# A nanobody against the Hpt protein of Tepidicaulis

A tyrosine stands on one helix of the Hpt protein from Tepidicaulis, offering an aromatic face for packing and a hydroxyl for hydrogen bonding. It belongs to a mostly helical site that also holds leucines, serines and a glutamate. The binder is a nanobody with three binding loops, CDR1 to CDR3, and is numbered sequentially rather than by an antibody scheme.

Target: MAFVKGFGMKDMSIASEAEALAGLNGFSGEAGRPVDLVHLSRYTMGDRNLESELLGLFRQQARVYVSRMRDAESDQDWHRAAHSLKGSAKAVGAWAVASVCEEAESLGAGAQDARLKAIGEIEAQLDTATAYIDLLLAS

Starting nanobody: QVQLVETGGGLVQPGGSLRLSCTASGFTSGNIFMTWYRQAPGKQRELVAVILRSNGRTNYTDSVRGRFTISRDNTKNMVYLQMNSLKPEDTAVYYCNVAGSSSWGQGTQVTVSS

Predicted structure:
């Protein structure tokens, strides 16, 4: 059996729906899921509405933090924005986003080329996670 | 760097009440929600309650639903856990956490015993 057995079709959890949608959209098998919904469900205790709300908040906050990184005028502003995005990503289980944010948060003003590269890597991981979240919230 | 200080624990009789407080200080950022956990002797730490920072929505593990209330005060950067109708099985060290943080406070001991 190639899919998770035992779930009712109209009562599938967000994690089970995400696995099905990821297979249809090519997320499965290569990089794993962009958001660890098993991790998130531990905090939401199976409340599907709360899971949807947390994922939506993450999507909204991520846009703000990336904008603050782009506009950062001090090392402190850069660090705070990267640290904030890392924390938000960890909260919802977007581990790849958290990893690239961790790499980015210690970059100083003297490393502007590295900062630009880090923003690009963060945006790539966010695009992947956001596409996944959009699929989840559309279902 | 987040620093968490839990207070308000103590010894109470079954049926009693306690109010736990959590002060989050230092570099607090990026959190979407705050939590209370507990760890009873010989058991793994378990999530007790969650509150969203943006709108204050809450959820609870089934064993405390209707007895415990999580709340927050964003102006003081504090989170609370009001614990009513306490039972011996609520005996544990209680910890707060900012979601996404790997830092933990020392916790506060709650003991429910006759």
């Amino acid at each position: 059996m190639a899919f998770v057995k035992g779930f009712g079709m109209k009562d599938m959890s967000i994690a089970s729906e995400a696995e099905a949608l990821a297979g249809l959209n090519g997320f499965s098998g290569e990089a794993g899921r962009p958001v660890d919904l098993v991790h998130l469900s531990r905090y939401t205790m199976g409340d599907r509405n709360l899971e949807s709300e947390l994922l939506g908040l993450f999507r909204q906050q991520a846009r703000v933090y990336v904008s603050r990184m782009r506009d950062a005028e001090s090392d402190q502003d850069w660090h705070r924005a990267a640290h904030s995005l890392k924390g938000s990503a960890k909260a919802v289980g977007a581990w790849a986003v958290a990893s690239v944010c961790e790499e980015a948060e210690s970059l100083g003003a003297g490393a502007q080329d590295a900062r630009l590269k880090a923003i690009g890597e963060i945006e790539a991981q966010l695009d992947t996670a956001t596409a996944y979240i959009d699929l989840l919230l559309a279902s | 760097q987040v620093q968490l200080v839990e207070t308000g624990g103590g010894l109470v009789q079954p049926g009693g009440s306690l109010r736990l407080s959590c002060t989050a200080s230092g570099f607090t950022s990026g959190n979407i929600f705050m939590t209370w956990y507990r760890q009873a002797p010989g058991k793994q730490r378990e999530l007790v309650a969650v509150i969203l920072r943006s709108n204050g929505r809450t959820n609870y593990t089934d064993s405390v639903r209707g007895r415990f209330t999580i709340s927050r005060d964003n102006t003081k950067n504090m989170v609370y856990l009001q614990m009513n109708s306490l039972k011996p099985e609520d005996t544990a060290v209680y910890y707060c956490n900012v979601a996404g943080s790997s830092s933990w406070g020392q916790g506060t001991q709650v003991t429910v015993s006759s």

Nothing here is measured at the bench: all structures and effects on binding are computed.

In the starting complex, the target's Y43 meets binder F33, T35, Y37 and L47. Binder I32 lies against the target's L57, F58 and S88, while CDR2 reaches the target's E53 through N55 and R57. Each mutant is built from and compared with the reference, meaning the best design so far.

## The loops along the target's helices

If the binder is given T to F at position 28 and I to L at position 32 in CDR1, plus A to G at position 99 in CDR3, it is predicted to bind better. Position 28 has no lasting contact either way. L32 keeps the isoleucine's partners and adds target L54, while G99 only grazes target A91, which the alanine rested against. Binder N59 gains target M45, and binder T35 leaves target Y43. Leucine may fit this nonpolar patch better, but no mutation can be credited alone. All three enter the reference.

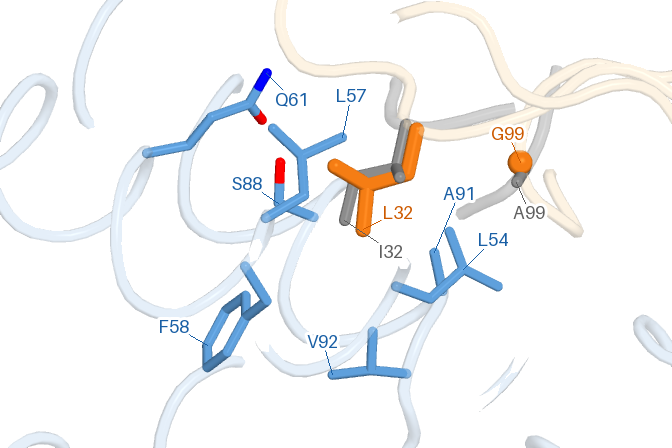
I to L at position 32 and A to G at position 99 near target L54, L57, F58, S88 and A91, with old side chains gray, new ones orange and target residues blue. Dashes in these pictures mark polar contacts in a single prediction; a bond that most other predictions lack is treated as absent in the text.

L to Y at position 32 is expected to make the binder looser than the reference. The leucine nestles among target L54, L57, F58 and S88, whereas the tyrosine mutant cannot be placed reliably. A space that accepts leucine or isoleucine may be too cramped for a polar-tipped ring.

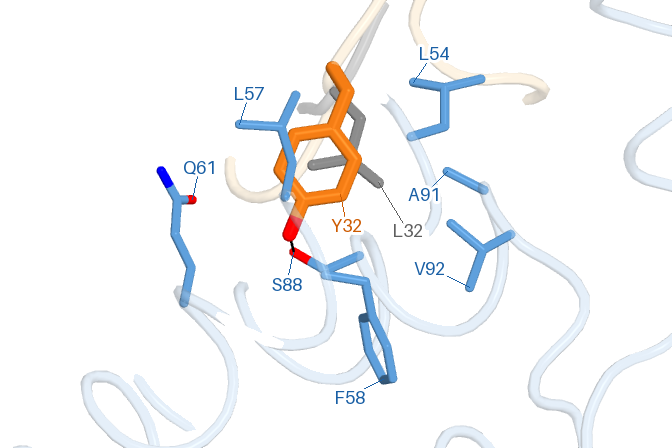
L to Y at position 32, with target L54, L57, F58 and S88.

Together, G to Y at position 30 in CDR1, N to W at position 59 in CDR2 and G to Y at position 99 are predicted to leave a much poorer binder. In the reference, G30 brushes target S84 and S88, G99 brushes target A91, and N59 hydrogen bonds to the backbone of target T44. The mutant's placement is uncertain. Three new aromatic side chains could crowd these close approaches.

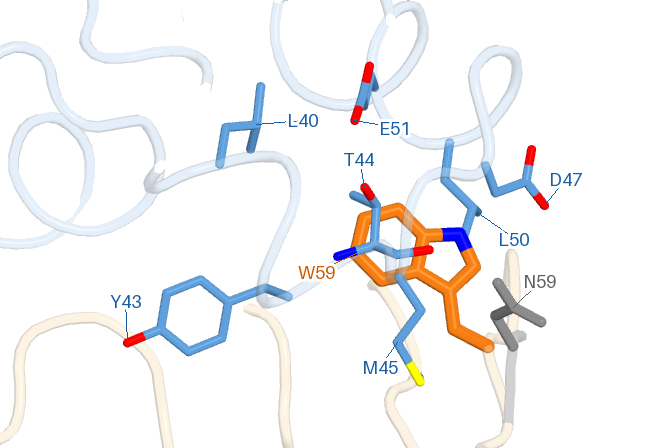
N to W at position 59, laid onto the earlier design's pose, near target Y43, T44 and M45.

With F to Y at position 27, N to R at position 31 and F to S at position 33, all in CDR1, the nanobody is expected to bind far worse. F27 ordinarily leans on target R80 and H83, N31 skims target Q61, and F33 lies against target Y43, L54 and A91. No dependable complex emerges. Serine would remove much nonpolar surface, though the other mutations may contribute.

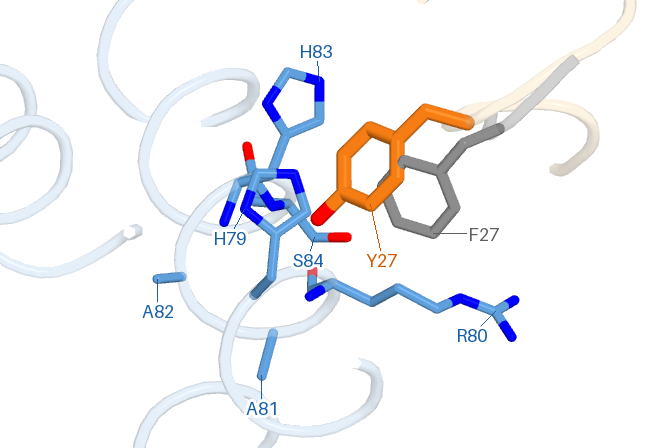
F to Y at position 27, laid onto the earlier design's pose, beside target R80 and H83.

Combining L to I at position 32, F to A at position 33 and N to I at position 59 makes the modelled binding much looser. The mutant has no trustworthy placement. Alanine cannot fill the space F33 occupies beside target Y43, and isoleucine lacks the amide that N59 can offer target T44. Either loss could matter.

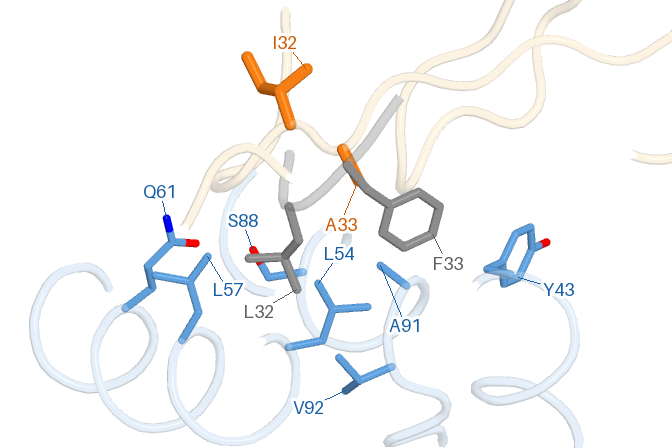
L to I at position 32 and F to A at position 33, laid onto the earlier design's pose, near target Y43, L54, L57 and A91.

F to P at position 33, R to S at position 57 in CDR2 and G to K at position 100 in CDR3 are predicted to leave a far poorer binder. Again the pose is unresolved. The mutant gives up the F33 ring and the salt bridge from R57 to target E53, and puts a long, charged side chain where G100 just reaches target Y43.

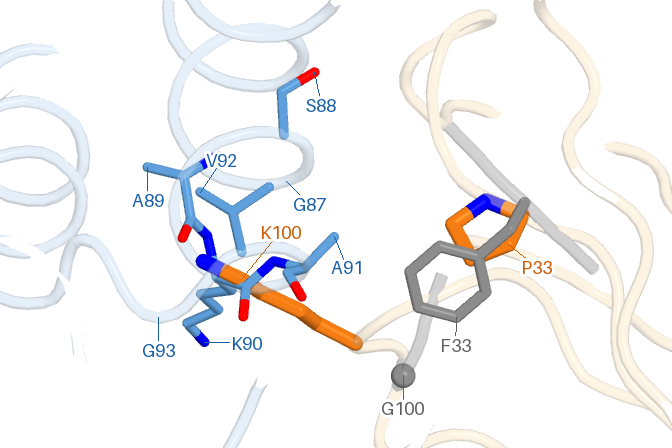
F to P at position 33 and G to K at position 100, laid onto the earlier design's pose, near target K90, A91 and V92.

If the binder is given only F to Y at position 33, it is predicted to bind worse. The ring still meets target Y43, L54 and A91, and gains a hydrogen bond to the A91 backbone. An added bond need not help: burying a hydroxyl costs it its contacts with water, and that may outweigh the gain here.

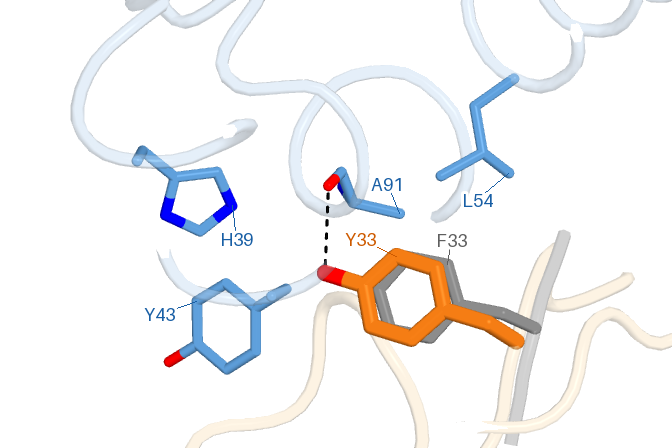
F to Y at position 33, with target Y43, L54 and A91.

## The rim of the interface

N to I at position 31 is expected to make the binder much tighter. The asparagine's glancing contact with target Q61 disappears, and the isoleucine finds no steady partner. Binder R57 shifts its packing from target E53 to L50 while keeping its salt bridge; binder L32 loses target L54, and binder S54 loses target L57. These contacts do not explain the gain, which might come from the shape of CDR1. I31 is carried forward in the new reference.

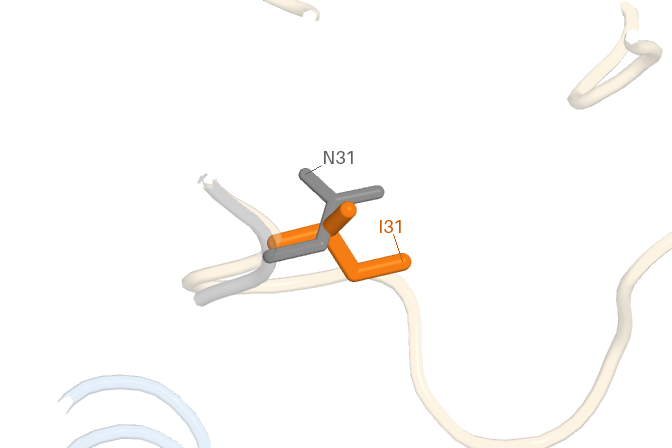
N to I at position 31, with no target residue close enough to be drawn.

Against this reference, G to N at position 100 is predicted to leave a much poorer binder. The glycine lightly touches target G87, K90 and A91. Asparagine instead meets target H39 and hydrogen bonds to target Y43, while binder L32 regains target L54 and binder R57 loses target L50. CDR3 may need glycine's small size or backbone freedom more than new contacts.

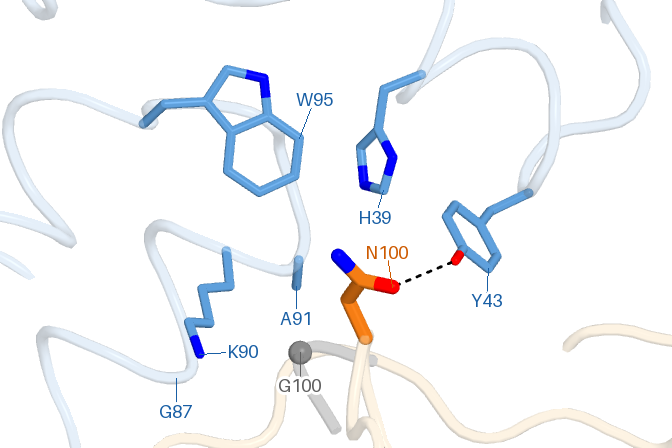
G to N at position 100, with target H39, Y43, G87, K90 and A91.

## The serine and tyrosine patches

Given S to F at position 29 in CDR1, F to L at position 33 and S to D at position 102 in CDR3, the nanobody is expected to bind far worse. S29 hydrogen bonds to target Y65 and S84; phenylalanine keeps only the backbone bond to S84 and rests on target R80. L33 holds target Y43 and L54 but misses A91. D102 forms a salt bridge with target K90 where serine had no steady contact, and binder T35 returns to target Y43. These gains apparently cannot offset the losses.

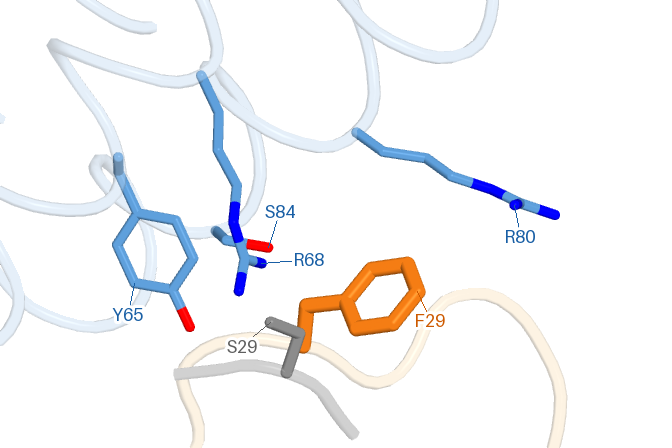
S to F at position 29, with target Y65, R80 and S84.

S to Y at position 29, G to F at position 30 and N to H at position 59 make the computed binding far looser. The reference hydrogen bonds through all three positions, including from the G30 backbone to target S88. The mutant cannot be docked with confidence, perhaps because two adjacent rings hold CDR1 away from the target's serines.

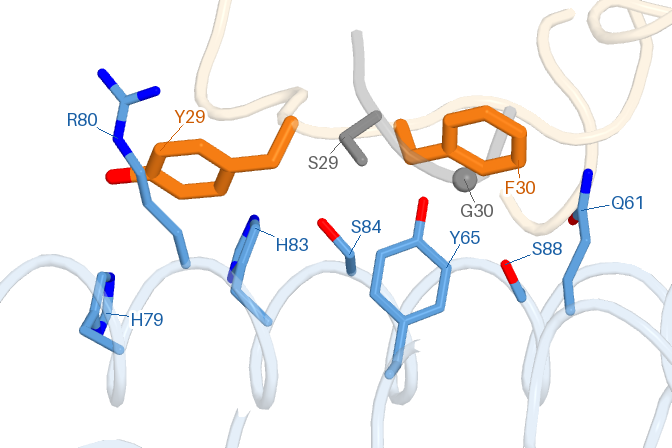
S to Y at position 29 and G to F at position 30, near target Y65, S84 and S88.

L to I at position 32, F to H at position 33 and N to E at position 59 are predicted to leave a much poorer binder. Its position on the target is unclear. Histidine brings polarity to the nonpolar seat of F33, and glutamate cannot donate a side-chain hydrogen bond near target T44, but their effects cannot be separated.

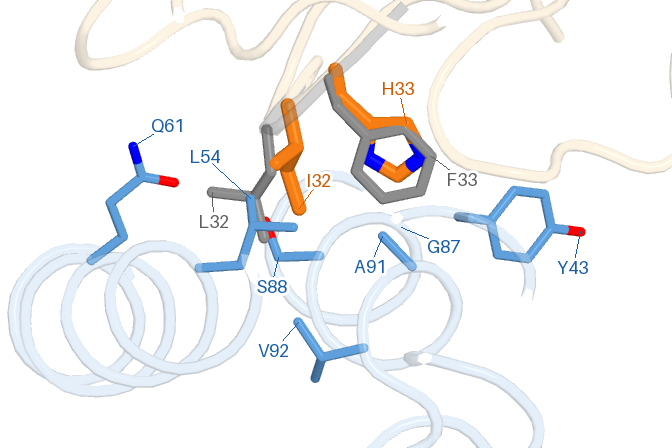
L to I at position 32 and F to H at position 33, laid onto the earlier design's pose, near target Y43, L54, S88 and A91.

If the binder receives F to L at position 33, R to K at position 57 and G to D at position 100, it is predicted to bind far worse. Leucine again misses target A91. Lysine preserves the salt bridge to target E53 but packs there instead of on L50, and D100 only skirts target Y43. Binder G30 gains a backbone-to-backbone bond with target S88, and binder L32 regains target L54. Keeping the charge pair is seemingly not enough.

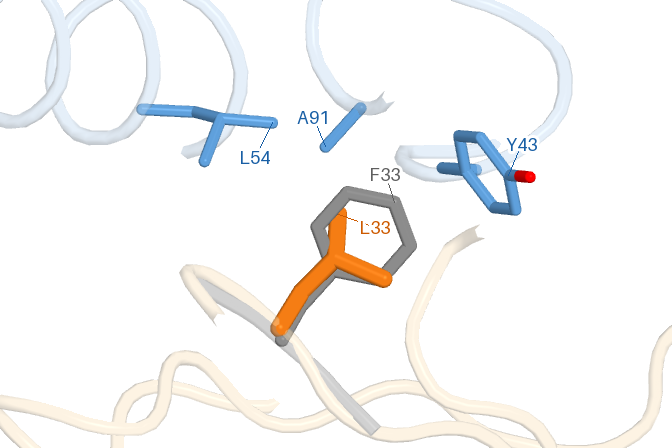
F to L at position 33, with target Y43, L54 and A91.

G to R at position 100 is expected to make the binder much looser. Arginine trades the glycine's light contacts for target H39 and W95, and binder L32 picks up target L54. Since asparagine also fares badly, the likelier problem is losing glycine rather than adding charge.

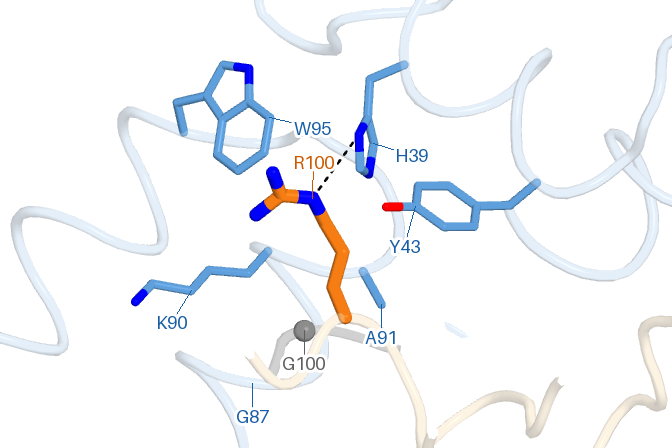
G to R at position 100, with target H39, K90, A91 and W95.

F to I at position 33 is predicted to leave a far poorer binder. Isoleucine retains target L54, which binder L32 now also touches, but loses both Y43 and A91. Being nonpolar appears insufficient: the position seems to need a flat ring that spans all three.

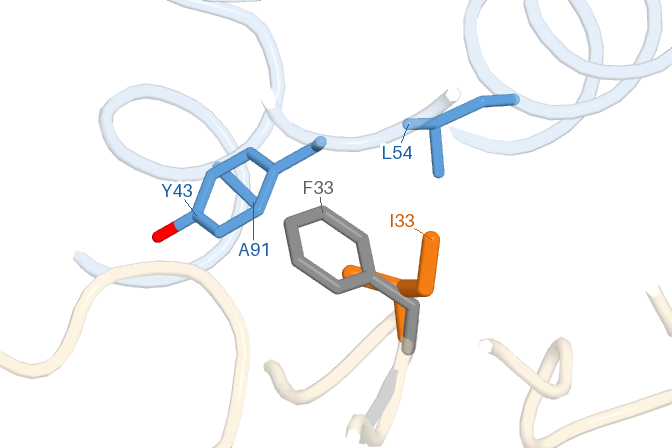
F to I at position 33, with target Y43, L54 and A91.

With S to A at position 29, G to A at position 30 and N to S at position 59, the nanobody is expected to bind far worse. A29 keeps just a backbone bond, to target Y65. A30 bonds through its backbone to target Y65 and S88 and presses against Y65 and S84, while binder L32 regains target L54. S59 only brushes target T44, M45, D47 and L50. The lost hydrogen bonds to target S84 and T44 are plausible causes, though neither is isolated.

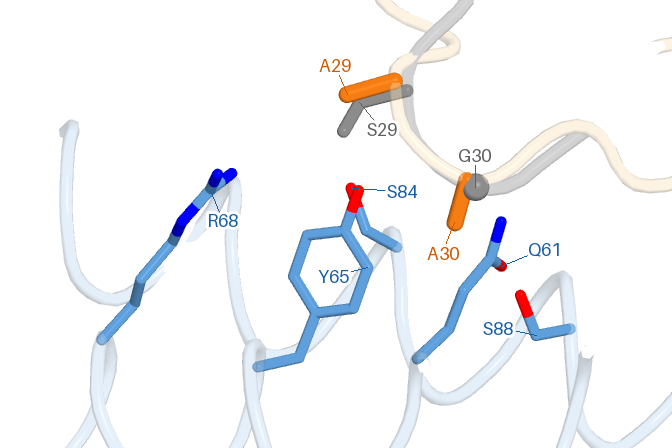
S to A at position 29 and G to A at position 30, with target Y65, S84 and S88.

## The whole interface

The best design carries F28, I31, L32 and G99. It is predicted to bind far better than the starting nanobody, with moderate confidence in its modelled interface.

Its sequence: QVQLVETGGGLVQPGGSLRLSCTASGFFSGILFMTWYRQAPGKQRELVAVILRSNGRTNYTDSVRGRFTISRDNTKNMVYLQMNSLKPEDTAVYYCNVGGSSSWGQGTQVTVSS

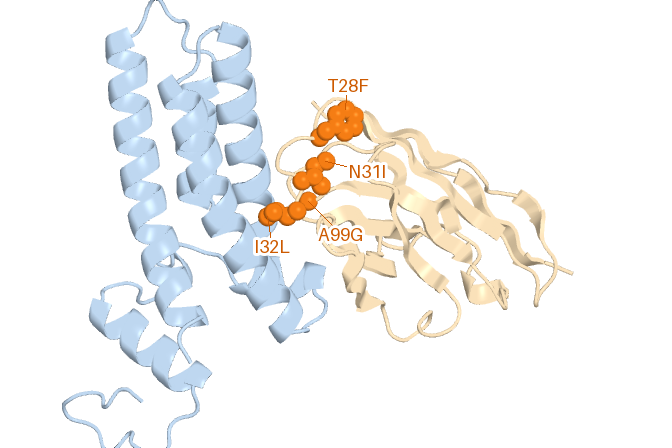
The whole final complex, with the target pale blue, the binder pale orange and side chains that differ from the start as orange spheres.

The predictions favor phenylalanine at binder position 33, spanning target Y43, L54 and A91, and leucine at 32 against target F58 and S88. They favor glycine at 100 and, for reasons the contacts leave open, isoleucine at 31.

Around this core, binder S29 and G30 hydrogen bond to target Y65, S84 and S88, binder N55 and R57 engage target E53, and binder N59 holds the target's T44 backbone. The predictions favor keeping these, although 29, 30, 57 and 59 change only in combinations and 55 is untested. Binder F27, L47, V50 and L52 supply further nonpolar packing.

The models disfavor tyrosine at 32, a smaller or more polar residue at 33, added side chains at 100, and combinations that put large rings at 29 or 30. On this target, an extra hydrogen bond or salt bridge does not by itself improve predicted binding.